# Side-chain swaps in a minibinder against a Halomonas helix-turn-helix protein

The binder covers a mostly helical surface in the C-terminal half of its target, a helix-turn-helix protein from Halomonas. Hydrophobic side chains mix there with polar and charged ones, and the binder, 67 residues long, meets them chiefly through its first and third helices.

Target sequence: MPRRKPTDEEKRRMWAAISKAAMDYHDHHQERGLGVLIADDAGVKAQSVSDWKSLKTAPSDKILIRLASKYGVSAAELAGEDAPTQAGLATDEALRLAGELTSTVTKAALPEGSVEQFSAVMEKAHELVMQGKGEDEAYGILFRYALAIREEAPPTD

Starting binder sequence: RSERFLRRLAAFLRRAAERLDRGERISSDELREEFRELLRSLGVDPQYEPFIEFLDLLVEAVERAQQ

The two are predicted to dock like this:
């Protein structure tokens, strides 16, 4: 099996899983102070945990196994390998992006748009998400698209 | 795969536009319920605020098309 460096999306999922497990384990449901607790649990410096949170690096398999053992969860769950609802996280990100894009762009560019224009914006948002565009790039492309279809709308709409 | 969700949402909107084009009257209450049922069928919380906001804009667009 090929071993690959994790993508930013994979690092984001790992951080979410680790932080959730740590919050539940320590009964510490605030971001302030959580990184120090995780660093102690993992046996690493606080900077390493800060790098995980900022997606600069990912924890090694050895560290994932250590954390999983302490927190009472599977290492695959922390790595996203056996978490059957990790597909749900990708779906949740697509839902968040589609929701934010359609609400924000429609309010700014198409506040009096037609249902057909709303459908076109949603289809375009789908294409951008499936192409793997970053959020800032997707917003820019979609906003320009919405303005363009507004100007091309037929007079009888 | 998230493509299924986005395709079904886009298809829902396309169908609504087609209903309006052929002169069908769409009740705002029925449209809201249909949209919420679509979200539930896809495992989406119908109270997720961006979709609430979008639904309000959608209903307004349908009402304009029928005036």

All structures and outcomes here are computed, and none has been confirmed by experiment. Each variant is built from, and compared with, the current lead, which at first is the starting design.

## 1. L58→T + V62→P

Predicted binding is sharply reduced, and no reliable pose emerges. In the starting binder's third helix, L58 rests against target V115, which V62 only grazes. Threonine offers less hydrophobic surface and proline tends to break helices, so either swap could be responsible.

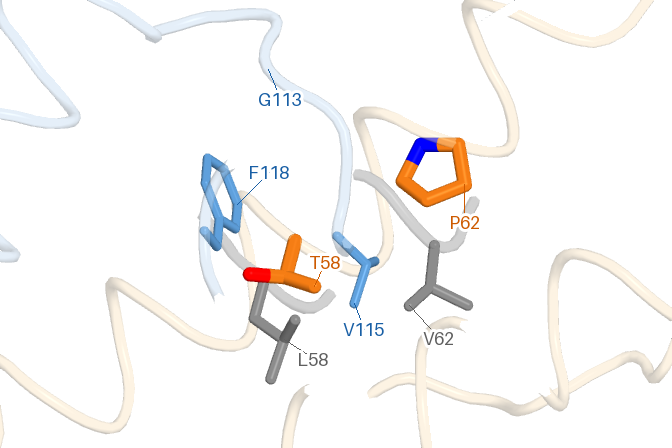
L58→T + V62→P overlaid on the earlier pose near target G113, V115 and F118, with old side chains gray, new ones orange and target residues blue. Here and below, any dashes link polar atoms that lie close in one sampled model; the description keeps to bonds found in a majority of the models.

## 2. R1→S + E3→A

This variant outperforms the starting design in silico and becomes the current lead. Binder position 1 makes no lasting target contact with either side chain. In the first helix, E3 lies against target H126 and M130, whereas alanine just brushes these and V129. Removing a charge beside that largely hydrophobic patch may help, but the two swaps are not tested separately.

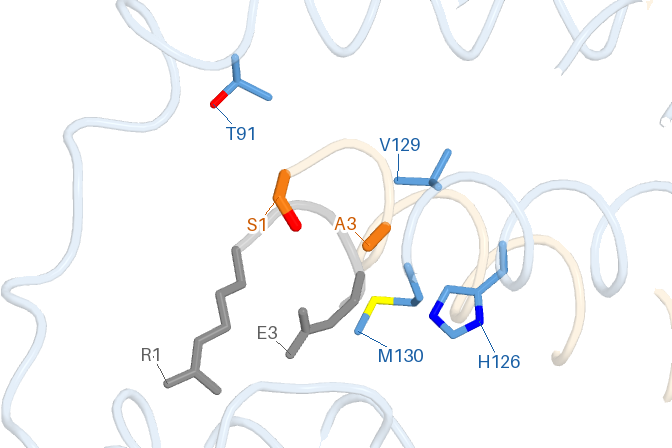
R1→S + E3→A with target T91, H126, V129 and M130, the old binder overlaid on the new pose.

## 3. A10→K

The predicted effect is strongly negative. Binder A10, in the first helix, nestles against target M122 and E123 while its backbone hydrogen-bonds to S119. Lysine forms a salt bridge with E123 but gives up the other contacts. The pose shifts, and binder L6, R7 and A17 lose contacts too. The helix probably sits too close here to accommodate a long side chain, even one of complementary charge.

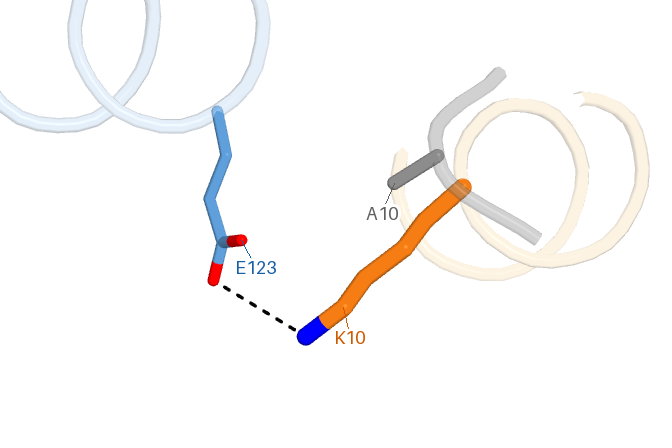
A10→K beside target E123, with the old binder superimposed on the new pose.

## 4. P50→L

Predicted binding is essentially unchanged, so the current lead stays. Early in the binder's third helix, both proline and leucine contact target G99 and make a backbone hydrogen bond to S103. That bond needs no particular side chain, which may explain the tolerance.

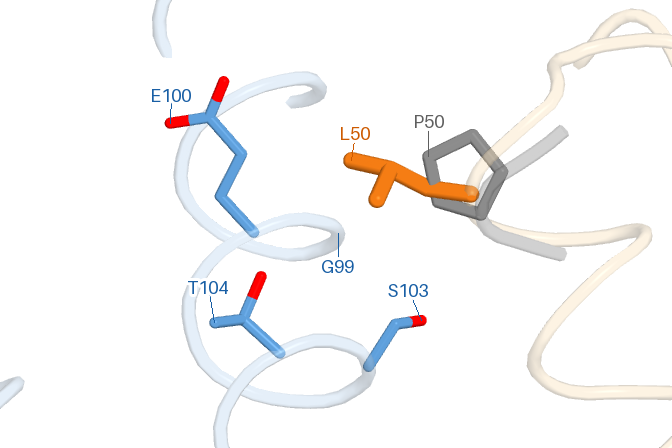
P50→L near target G99, E100, S103 and T104.

## 5. L13→N

The variant ranks far lower. From the binder's first helix, L13 reaches target V115, F118, S119 and M122. Asparagine keeps only S119, the pose moves, and binder L6, R7 and A10 also lose contacts. A polar amide appears to be a poor substitute for leucine in this hydrophobic cluster.

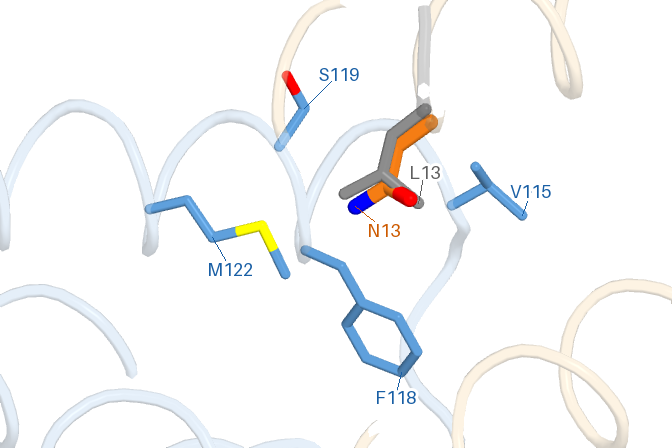
L13→N among target V115, F118, S119 and M122, with the old binder placed on the new pose.

## 6. L58→F

Predicted binding is reduced. Phenylalanine preserves the contact between binder position 58 and target V115 and adds one with F118, so the contacts alone do not explain the decline. The ring may fit less comfortably than leucine.

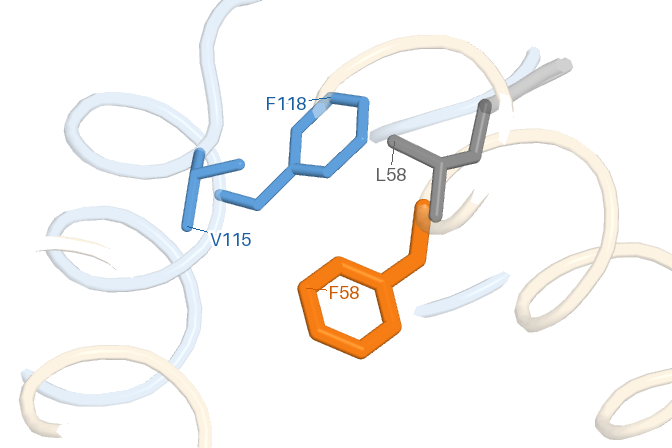
L58→F next to target V115 and F118.

## 7. A10→T + A61→D

The pair underperforms badly in silico and yields no trustworthy pose. Binder A10 normally sits against target M122 and E123, and A61, in the third helix, against F118. Threonine adds a branch at a seemingly tight site, while aspartate brings a charge to an aromatic surface. Either could be disruptive.

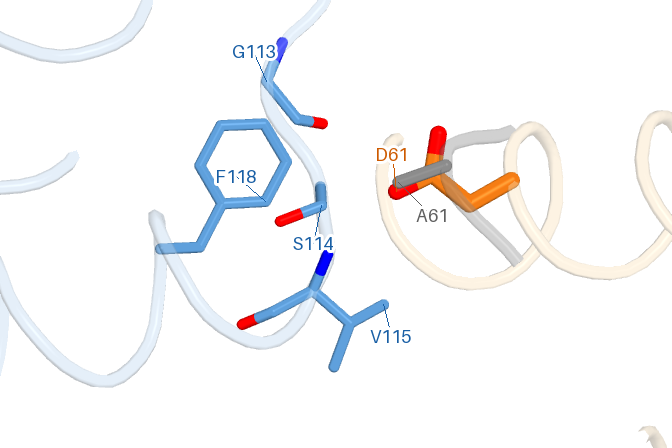
A61→D near target G113, S114, V115 and F118.

## 8. R8→L + A10→R

Predicted binding drops steeply, and the complex cannot be modelled with confidence. In the current lead's first helix, R8 touches target D24, and A10 holds the backbone hydrogen bond to target S119. Arginine at position 10 plausibly crowds the interface as lysine seems to, although a contribution from R8→L cannot be excluded.

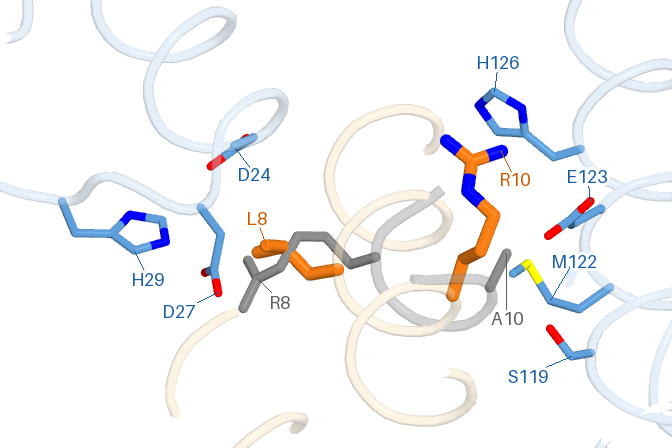
R8→L + A10→R with target D24, D27, H29, S119, M122, E123 and H126.

## 9. L6→V

This swap has a large negative predicted effect. Binder L6, in the first helix, fits among target A98, A125, H126 and V129. Valine contacts only M122 and H126, and binder A17 parts from target E116. Hydrophobicity alone seems insufficient, as the shorter side chain misses most of the pocket that leucine fills.

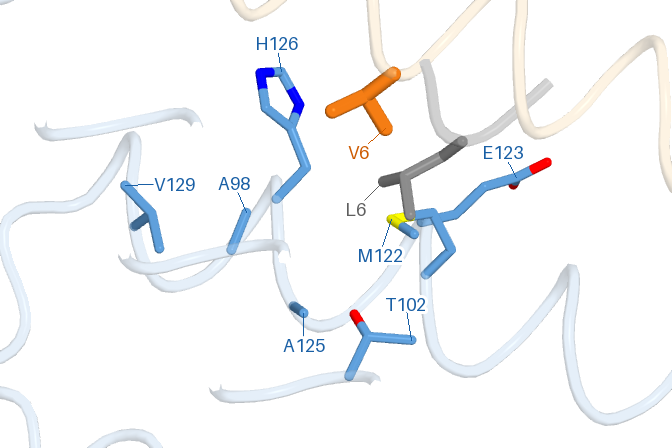
L6→V amid target A98, T102, M122, E123, A125, H126 and V129.

## 10. R4→H

The variant ranks about level with the current lead and is not kept. Binder R4, near the start of the first helix, touches target D24 but also lies close to the like charge of K20. Histidine instead contacts target V73, with a backbone-to-backbone hydrogen bond to G72. The two arrangements may be of similar worth.

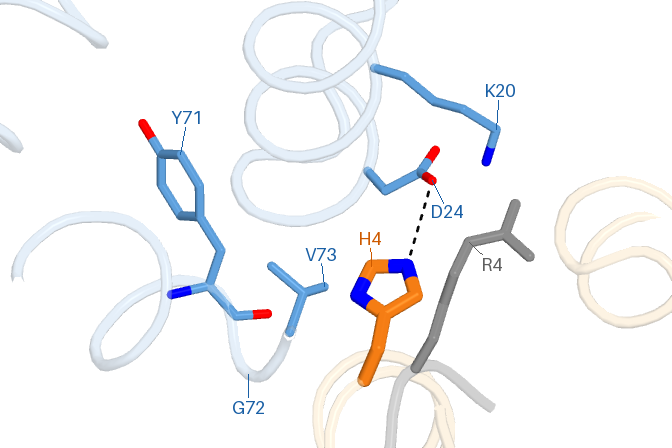
R4→H near target K20, D24, Y71, G72 and V73.

## 11. R8→S

The predicted effect is neutral, and the swap is not carried forward. Serine gives up the contact between binder R8 and target D24 and finds no steady replacement, suggesting that this contact contributes little.

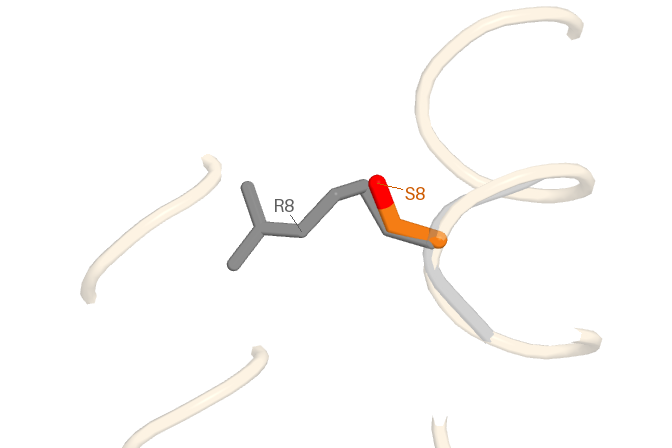
R8→S with the old binder overlaid on the new pose and no target residue near enough to draw.

## 12. L6→M + L57→N

Together these swaps greatly reduce predicted binding. Methionine at binder position 6 contacts target M122 and H126 but loses A98, A125 and V129. In the binder's third helix, L57 lies against target T106, K107 and F118, which asparagine merely skims. The pose shifts, and binder P50 loses its hydrogen bond to target S103. Both sites appear to fit less well, so neither swap can be singled out.

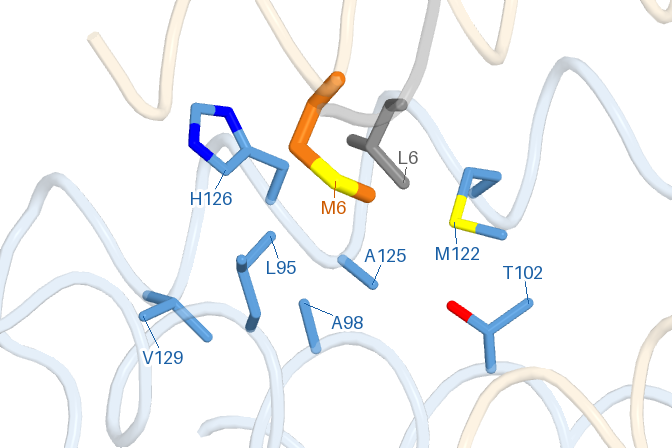
L6→M among target L95, A98, T102, M122, A125, H126 and V129.

## 13. R8→H

Predicted binding is improved, and this variant, which retains R1→S + E3→A, becomes the current lead. Binder H8 loses arginine's contact with target D24 and makes no steady one of its own. Elsewhere, binder S2 trades packing against target A94 for a hydrogen bond to its backbone, while binder Y48 and P50 lose contact with target R96 and G99, respectively. Serine at position 8 also drops D24, without benefit, so the gain may be indirect and its cause is unclear.

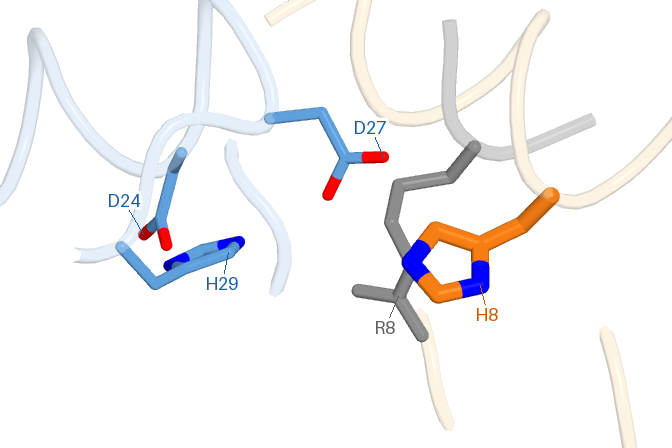
R8→H near target D24, D27 and H29.

## 14. E53→D + L57→N

The variant falls far below the current lead in the ranking. In the binder's third helix, E53 forms a salt bridge with target K107, which the shorter aspartate hardly reaches. Binder L57 spans target T106, K107, P111 and F118, whereas asparagine retains only F118, and the pose shifts. Both variants containing L57→N fare poorly, which casts suspicion on that swap without isolating it.

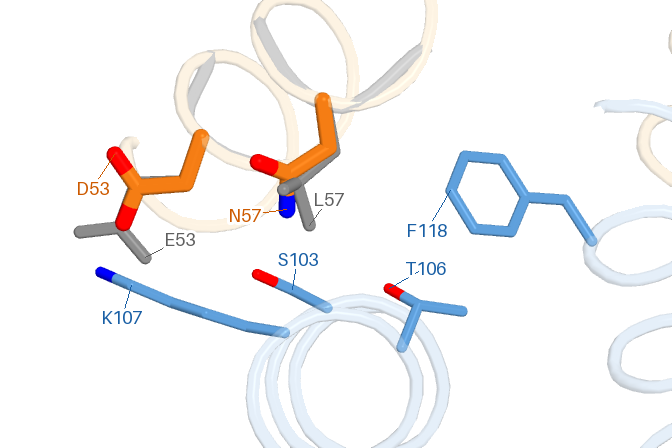
E53→D + L57→N with target S103, T106, K107 and F118, the old binder superimposed on the new pose.

## 15. L6→M + L58→I

The predicted effect is heavily negative. Methionine at binder position 6 keeps target H126 but exchanges A125 for L95 and M122, while isoleucine at position 58 contacts F118 in place of V115. The binder repositions, and its S2 loses the hydrogen bond to target A94. Both swaps are chemically conservative, so side-chain shape probably matters at one or both sites.

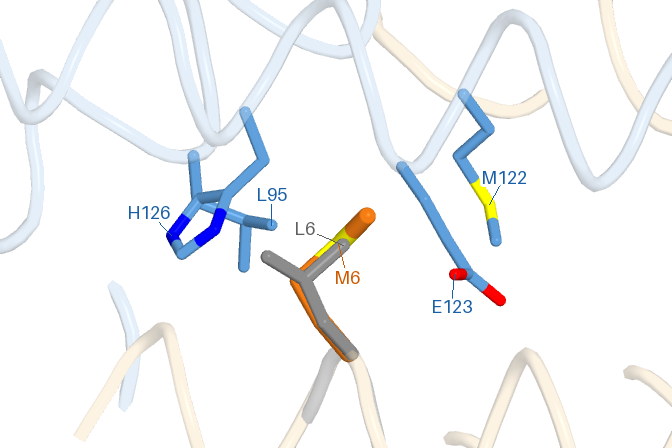
L6→M near target L95, M122, E123 and H126, with the old binder placed on the new pose.

## 16. Y48→F

This swap underperforms the current lead in silico. Binder Y48, in the loop before the third helix, leans on target L95, whereas phenylalanine contacts R96. Binder F5 moves from target A98 to L95, binder L9 leaves target T102, and the S2 hydrogen bond to target A94 disappears. The tyrosine hydroxyl has no evident target partner, so its influence may be indirect.

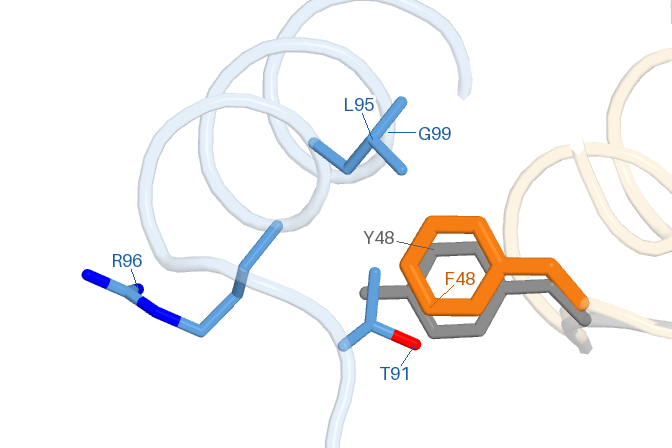
Y48→F with target T91, L95, R96 and G99, the old binder overlaid on the new pose.

## The final design and what the target favors

The best design is variant 13, carrying R1→S + E3→A + R8→H. It ranks far higher than the starting design, and its interface is predicted with confidence.

Final binder sequence: SSARFLRHLAAFLRRAAERLDRGERISSDELREEFRELLRSLGVDPQYEPFIEFLDLLVEAVERAQQ

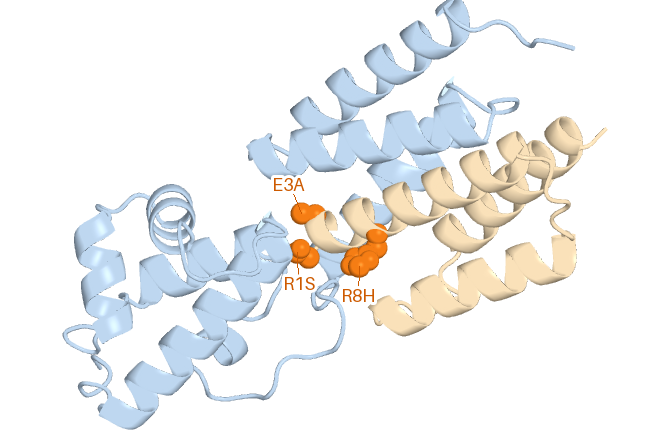
The final complex, with the target pale blue, the binder pale orange and side chains that differ from the start shown as orange spheres.

The predictions favor keeping the hydrophobic center of the interface intact. Single swaps support leucine at binder position 6, beside target A125 and H126, at position 13, against F118 and M122, and at position 58, against V115. They also support a small alanine at position 10, where the helix approaches target S119, and tyrosine over phenylalanine at position 48. Binder L57 and A61, both against target F118, look worth keeping, though the evidence comes only from paired swaps.

Around this center, the model shows salt bridges from binder R14 to target E123 and from binder E53 to target K107, neither tested alone. Binder positions 4 and 50 tolerate the substitutions tried, and the gains come from peripheral positions: S1 and A3 together, and H8.

The predictions argue against long side chains at binder position 10, polar ones in the hydrophobic center, and shorter or bulkier replacements for well-fitted leucines. An added salt bridge or aromatic contact does not by itself improve predicted binding.